# Fitting a minibinder to a MaoC-like domain-containing protein

The site on this MaoC-like domain-containing protein poses a mixed chemical problem. Nonpolar side chains sit beside glutamates in one region, while loops in another present basic residues and exposed backbone. A 64-residue minibinder has to accommodate both. All structures and binding effects here are computed, and none is measured.

Target sequence: MSVNSADLAVGTEIGSRTLEISRADLVKYAGASGDFNPIHWNDRFAREVELPGVIAHGMFTMGAAVQLVTDWIGDPGAVVSYGTRFTKPVPVADIDGAPGAVVEVTGVVGALNNDAGTARIDLTVTLDGQKVLVKAQAVVRLT

Starting binder: ESVEERIVRLLRERGRPRDTSDRRVIDVEVRRAGDEYLVILRYRDSNGDESVAVFVVDKDANLL

The binder initially rests A33, E36, L38 and V56, spread over three strands, against the region around target F45 and V49. Binder D22 and D45 form salt bridges with target R85 and K135, respectively. Each variant is built on and compared with the incumbent, the best design so far.

## V52->H

Predicted affinity following V52->H is maintained. On strand 3, histidine keeps valine's backbone hydrogen bond to target F86 and its packing on T87. It adds hydrogen bonds to the backbone of both and reaches target K88, but these bring no clear benefit, so the incumbent stays.

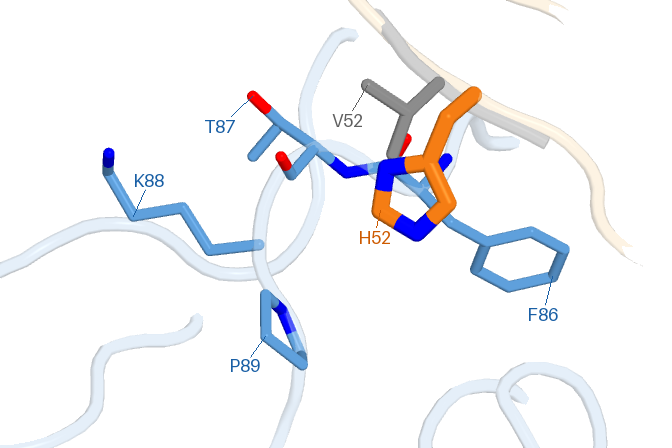
V52->H beside target F86, T87, K88 and P89, with the old side chain gray, the new one orange and target residues blue. Only one of the repeated predictions is pictured each time, with dashes for its possible hydrogen bonds; the description keeps to bonds found in a majority of the models.

## D22->A and E50->H

Computed affinity following D22->A and E50->H turns out lower, and the variant cannot be placed reliably. Alanine removes the loop carboxylate that pairs with target R85, while binder E50, on strand 3, only grazes target T87 and V134 in the incumbent. The lost salt bridge is a plausible cause, though neither mutation is isolated.

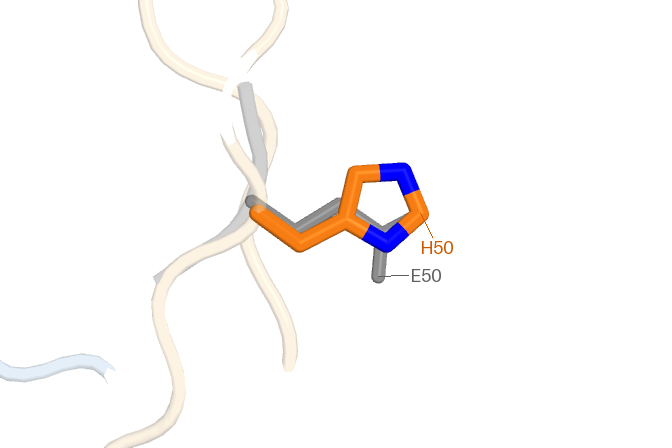
E50->H laid onto the incumbent's pose, with no target residue near enough to draw.

## L41->V

With L41->V, the binder is predicted to hold the target more firmly, and this variant becomes the incumbent. Neither side chain at this strand 2 position makes lasting contact with the target, and binder V52 loses its packing on target T87. The contacts do not explain the gain.

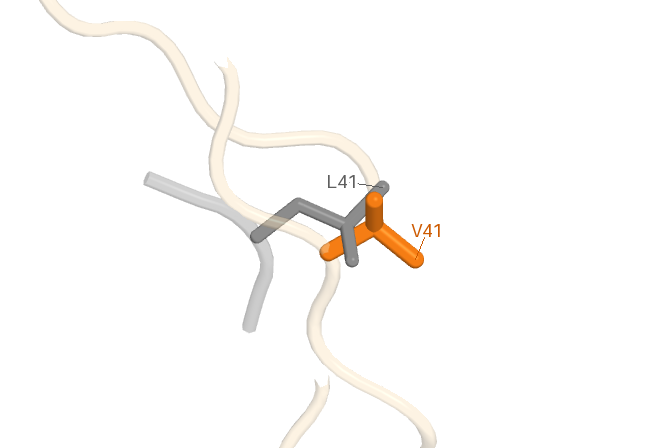
L41->V, with no target residue close enough to show.

## D45->A

Modelled affinity following D45->A decreases sharply, leaving no dependable binding geometry. This strand 2 aspartate only brushes target K135 in the incumbent, although the two form a salt bridge in the starting design. Negative charge near that lysine may matter more than the light contact suggests.

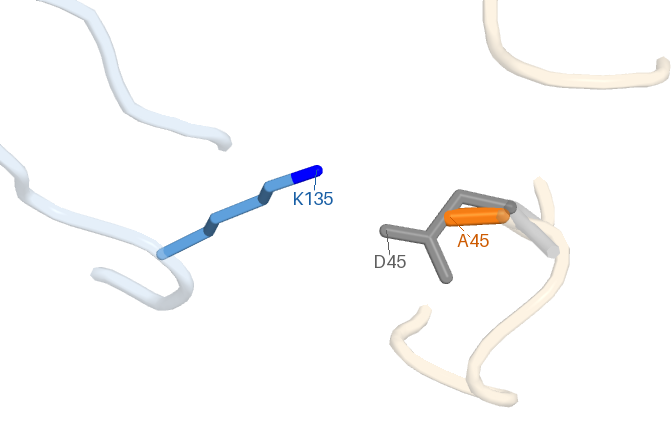
D45->A overlaid on the incumbent's pose near target K135.

## L38->M and D49->L

Predicted affinity following L38->M and D49->L turns out far lower, and the binder's placement becomes uncertain. In the incumbent, L38 on strand 2 rests against target I39 and V49, while D49 on strand 3 has no stable partner. Altered nonpolar packing or the loss of an acid could be responsible.

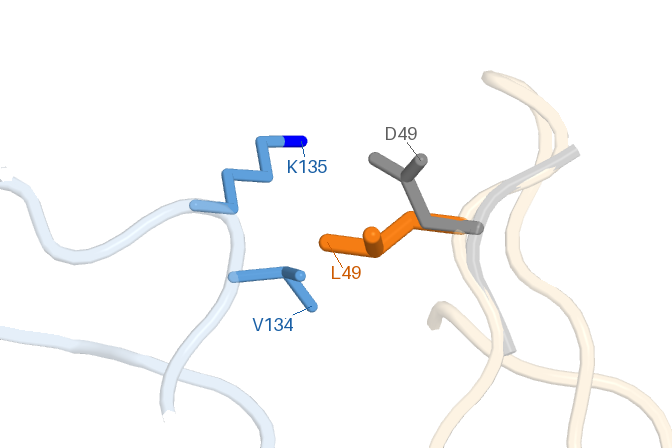
D49->L laid onto the incumbent's pose near target V134 and K135.

## S51->D and V52->M

With S51->D and V52->M, the binder is expected to hold the target about as firmly, so neither is kept. On strand 3, aspartate lies against target R85 as serine does, while methionine loses the backbone bond to target F86. New links elsewhere may compensate: a hydrogen bond from the binder G34 backbone to target E48, and a salt bridge from binder D45 to target R85.

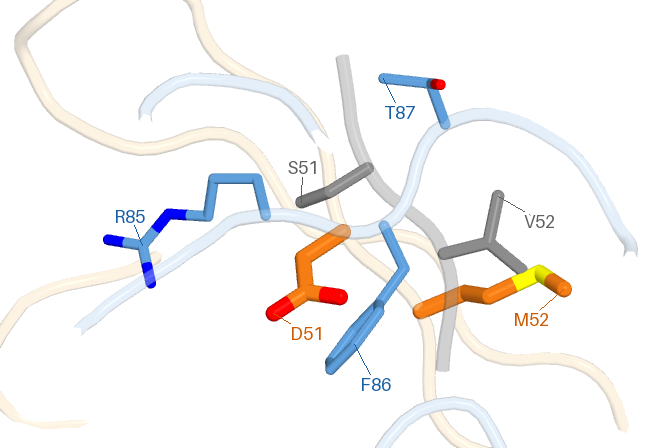
S51->D and V52->M with target R85, F86 and T87.

## A33->E and E50->H

Computed affinity following A33->E and E50->H falls steeply, with no trustworthy model of the complex. Binder A33, on strand 1, nestles against target F45 and E48, where glutamate could bring both crowding and repulsion. Binder E50 has only marginal contact with target T87 and V134, but its replacement may contribute.

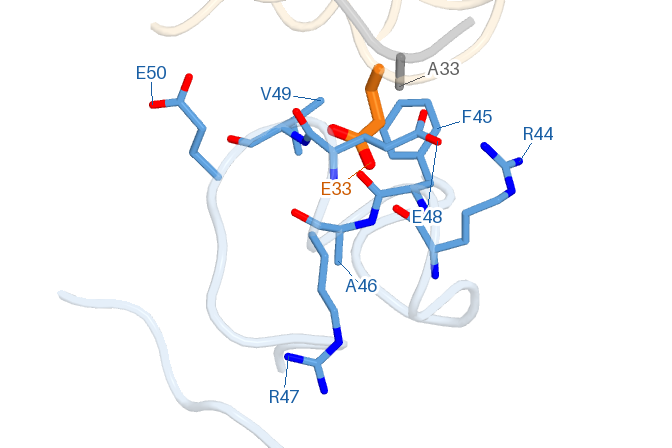
A33->E overlaid on the incumbent's pose beside target residues including F45, E48 and V49.

## N47->R and V52->I

Modelled affinity following N47->R and V52->I turns out lower. Binder loop position 47 still just skims target K135, and isoleucine preserves the backbone bond to target F86. These unchanged contacts leave the cause open, although arginine near a lysine could be electrostatically unfavorable.

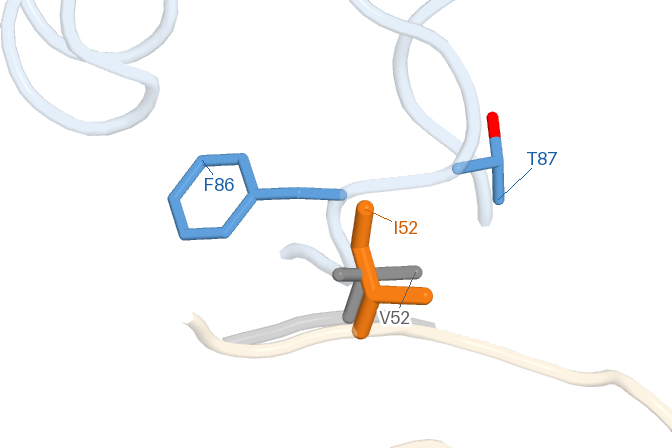
V52->I next to target F86 and T87.

## A33->D

With A33->D, the binder is predicted to hold the target far less firmly, and no reliable pose emerges. Here the loss belongs to position 33 alone. Alanine's methyl group fits against target F45 and E48, and a larger, charged group probably suits neither the aromatic ring nor the neighboring acid.

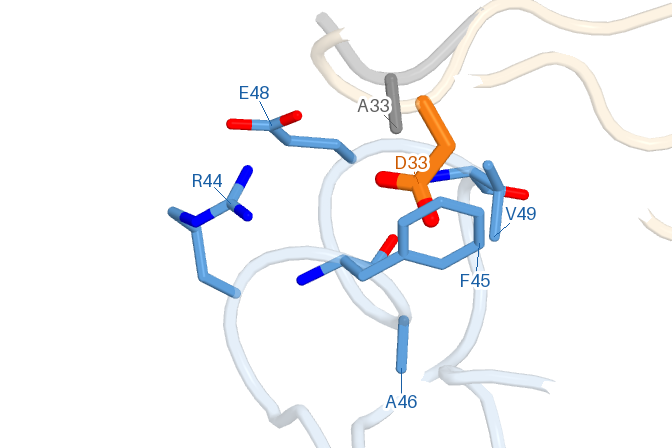
A33->D laid onto the incumbent's pose near target R44, F45, A46, E48 and V49.

## R31->V and E50->L

Relative to the incumbent, predicted affinity following R31->V and E50->L decreases greatly, and the bound arrangement is unresolved. Binder R31, on strand 1, lies along target V49 and E50 and hydrogen-bonds to the V49 backbone. Valine lacks that reach and donor group, which may explain the loss, but binder E50, lightly touching target T87 and V134, changes too.

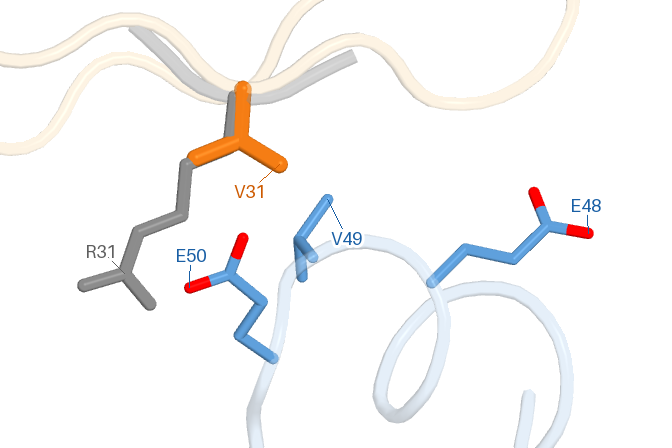
R31->V overlaid on the incumbent's pose beside target E48, V49 and E50.

## E36->R and V52->M

Computed affinity following E36->R and V52->M turns out essentially unchanged, and the incumbent stands. On strand 2, arginine leans on target F45 just as glutamate does, suggesting that this contact depends little on charge. Methionine keeps the backbone bond to target F86 and adds packing on T87, K88 and P89. Binder R31 and L38 gain contacts, while S51 leaves target R85.

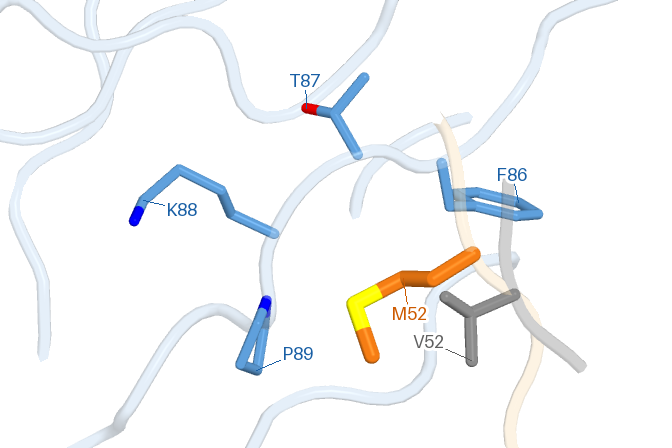
V52->M with target F86, T87, K88 and P89.

## F55->Q and V56->A

With F55->Q and V56->A, the modelled binder holds the target more firmly, and both strand 3 mutations enter the incumbent. Position 55 remains in faint contact with target N37, while position 56 shifts from target P38 and F45 to N37. Binder R31 gains a salt bridge with target E50, although binder E29 also approaches that acid. A smaller residue may help the strand settle, but neither mutation can be credited alone.

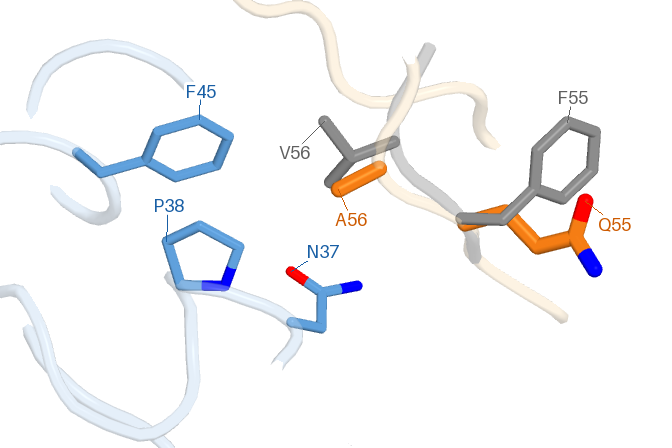
F55->Q and V56->A near target N37, P38 and F45.

## R31->I

Expected affinity following R31->I drops sharply, and the binder has no convincing placement. Isoleucine can supply neither arginine's hydrogen bond to the target V49 backbone nor its salt bridge with target E50. This single mutation suggests that nonpolar packing cannot replace a long, positively charged donor here.

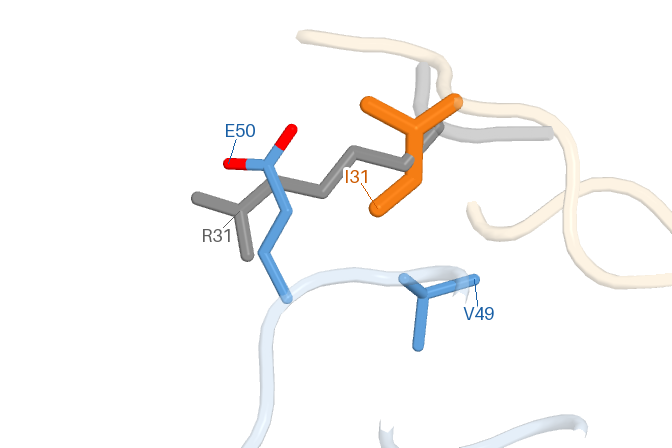
R31->I laid onto the incumbent's pose beside target V49 and E50.

## N47->D

Predicted affinity following N47->D turns out far higher, making this variant the incumbent. The loop asparagine has no persistent target contact, whereas the similarly sized aspartate forms a salt bridge with target K135. Binder D49 now pairs with that lysine too, so the gain plausibly comes from clustered negative charge. Elsewhere, binder L38 reaches target L51, and binder R31 trades its salt bridge and packing with target E50 for a hydrogen bond to that residue's backbone.

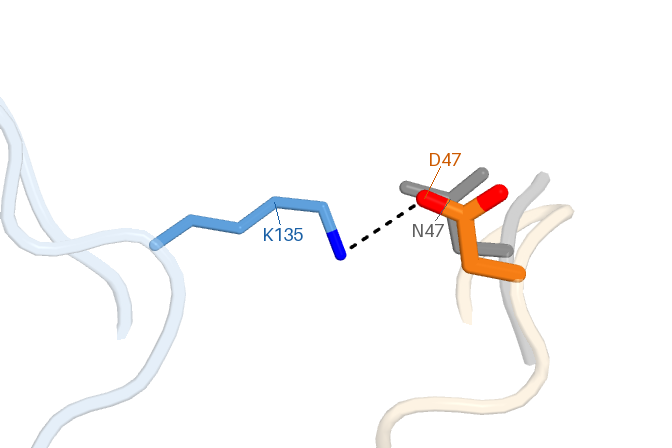
N47->D beside target K135.

## V52->H on the D47 incumbent

With V52->H, the binder is now predicted to hold the target less firmly. Histidine retains the backbone bond to target F86 and extends packing from T87 to F86 and K88. However, binder L38 exchanges target F45 and L51 for I39, and binder R31 loses its bond to the target E50 backbone. These shifts may explain why a previously neutral mutation carries a cost here.

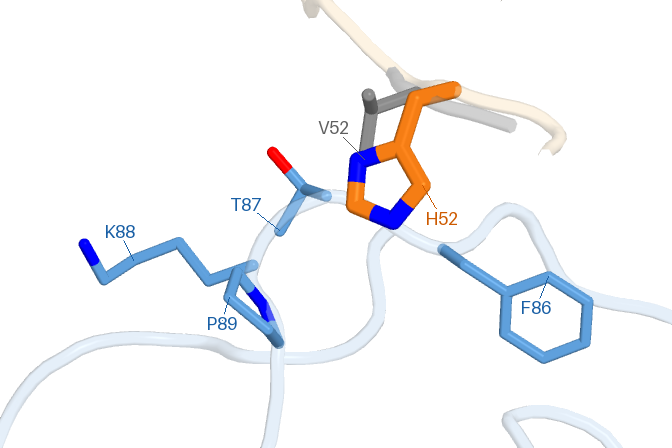
V52->H against target F86, T87, K88 and P89.

## V54->M

Computed affinity following V54->M is maintained, so valine stays. On strand 3, methionine keeps the contact with target I39, reaches L51 and gains a backbone hydrogen bond to N37. Meanwhile binder L38 loses target L51, and binder A56 loses its bond to target N37, so contacts seem mainly to be redistributed.

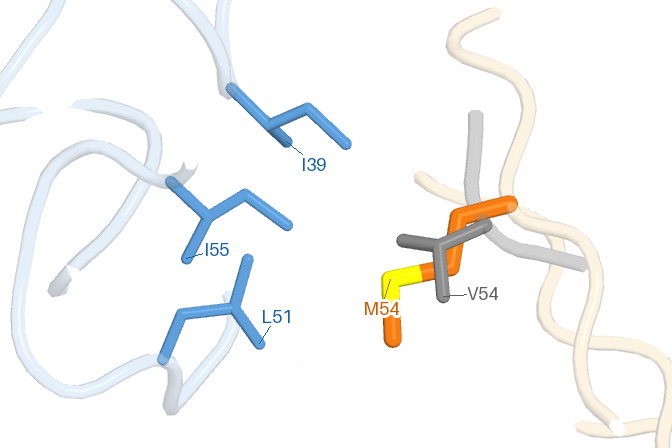
V54->M among target I39, L51 and I55.

## V52->H and Q55->I

Modelled affinity following V52->H and Q55->I turns out far lower. Histidine keeps valine's contacts and adds target K88, while binder R31 and L38 shift as they do with V52->H alone. The larger loss therefore implicates Q55->I, at least in this pairing. Glutamine grazes target N37 and I39 and isoleucine only N37, a difference that explains little.

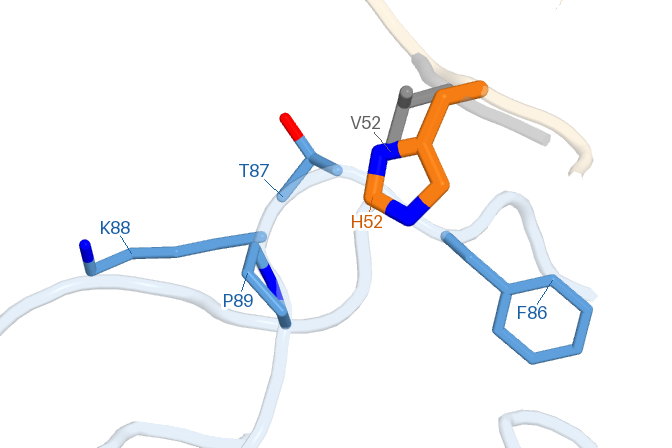
V52->H near target F86, T87, K88 and P89.

## P17->I

With P17->I, the binder is expected to hold the target less firmly. Neither residue at this loop position engages the target consistently, though binder L38 moves from target F45 to I39 and binder R31 gains packing on target E50. Proline may help shape the loop, making the effect indirect.

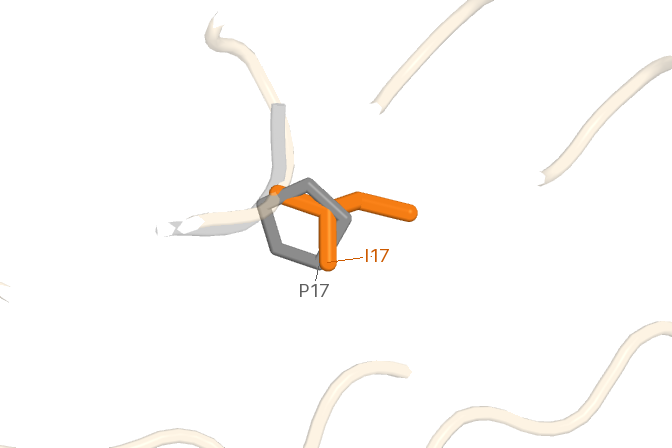
P17->I, with no target residue within drawing range.

## The resulting design and the target's preferences

The best design in the series carries L41->V, N47->D, F55->Q and V56->A. Its predicted binding is far stronger than that of the start, and its interface is modelled with confidence.

Final binder: ESVEERIVRLLRERGRPRDTSDRRVIDVEVRRAGDEYLVIVRYRDSDGDESVAVQAVDKDANLL

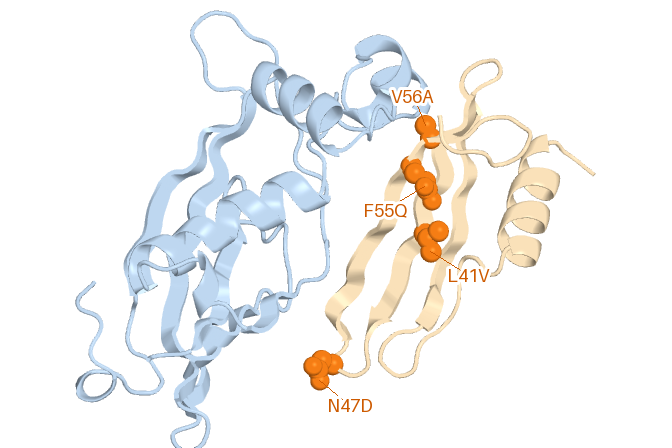
The whole final complex, with the target pale blue, the binder pale orange and side chains that differ from the start as orange spheres.

The predictions favor aspartates at binder positions 45, 47 and 49 around target K135. Binder D22 also pairs with target R85, though its contribution is not isolated. Around target F45 and V49, they favor a long hydrogen-bond donor at binder position 31 and a small, uncharged residue at 33, with binder L38 and V54 supplying nonpolar packing.

Binder position 52 bonds to target F86 through its backbone, and valine suffices, since no variant with a larger residue there improves predicted affinity. Binder Q55 and A56 are favored as a pair, and V41 and P17 are preferred despite lacking steady target contact.

The models argue against an acid at binder position 33, a branched nonpolar residue at 31, and removing negative charge near target K135.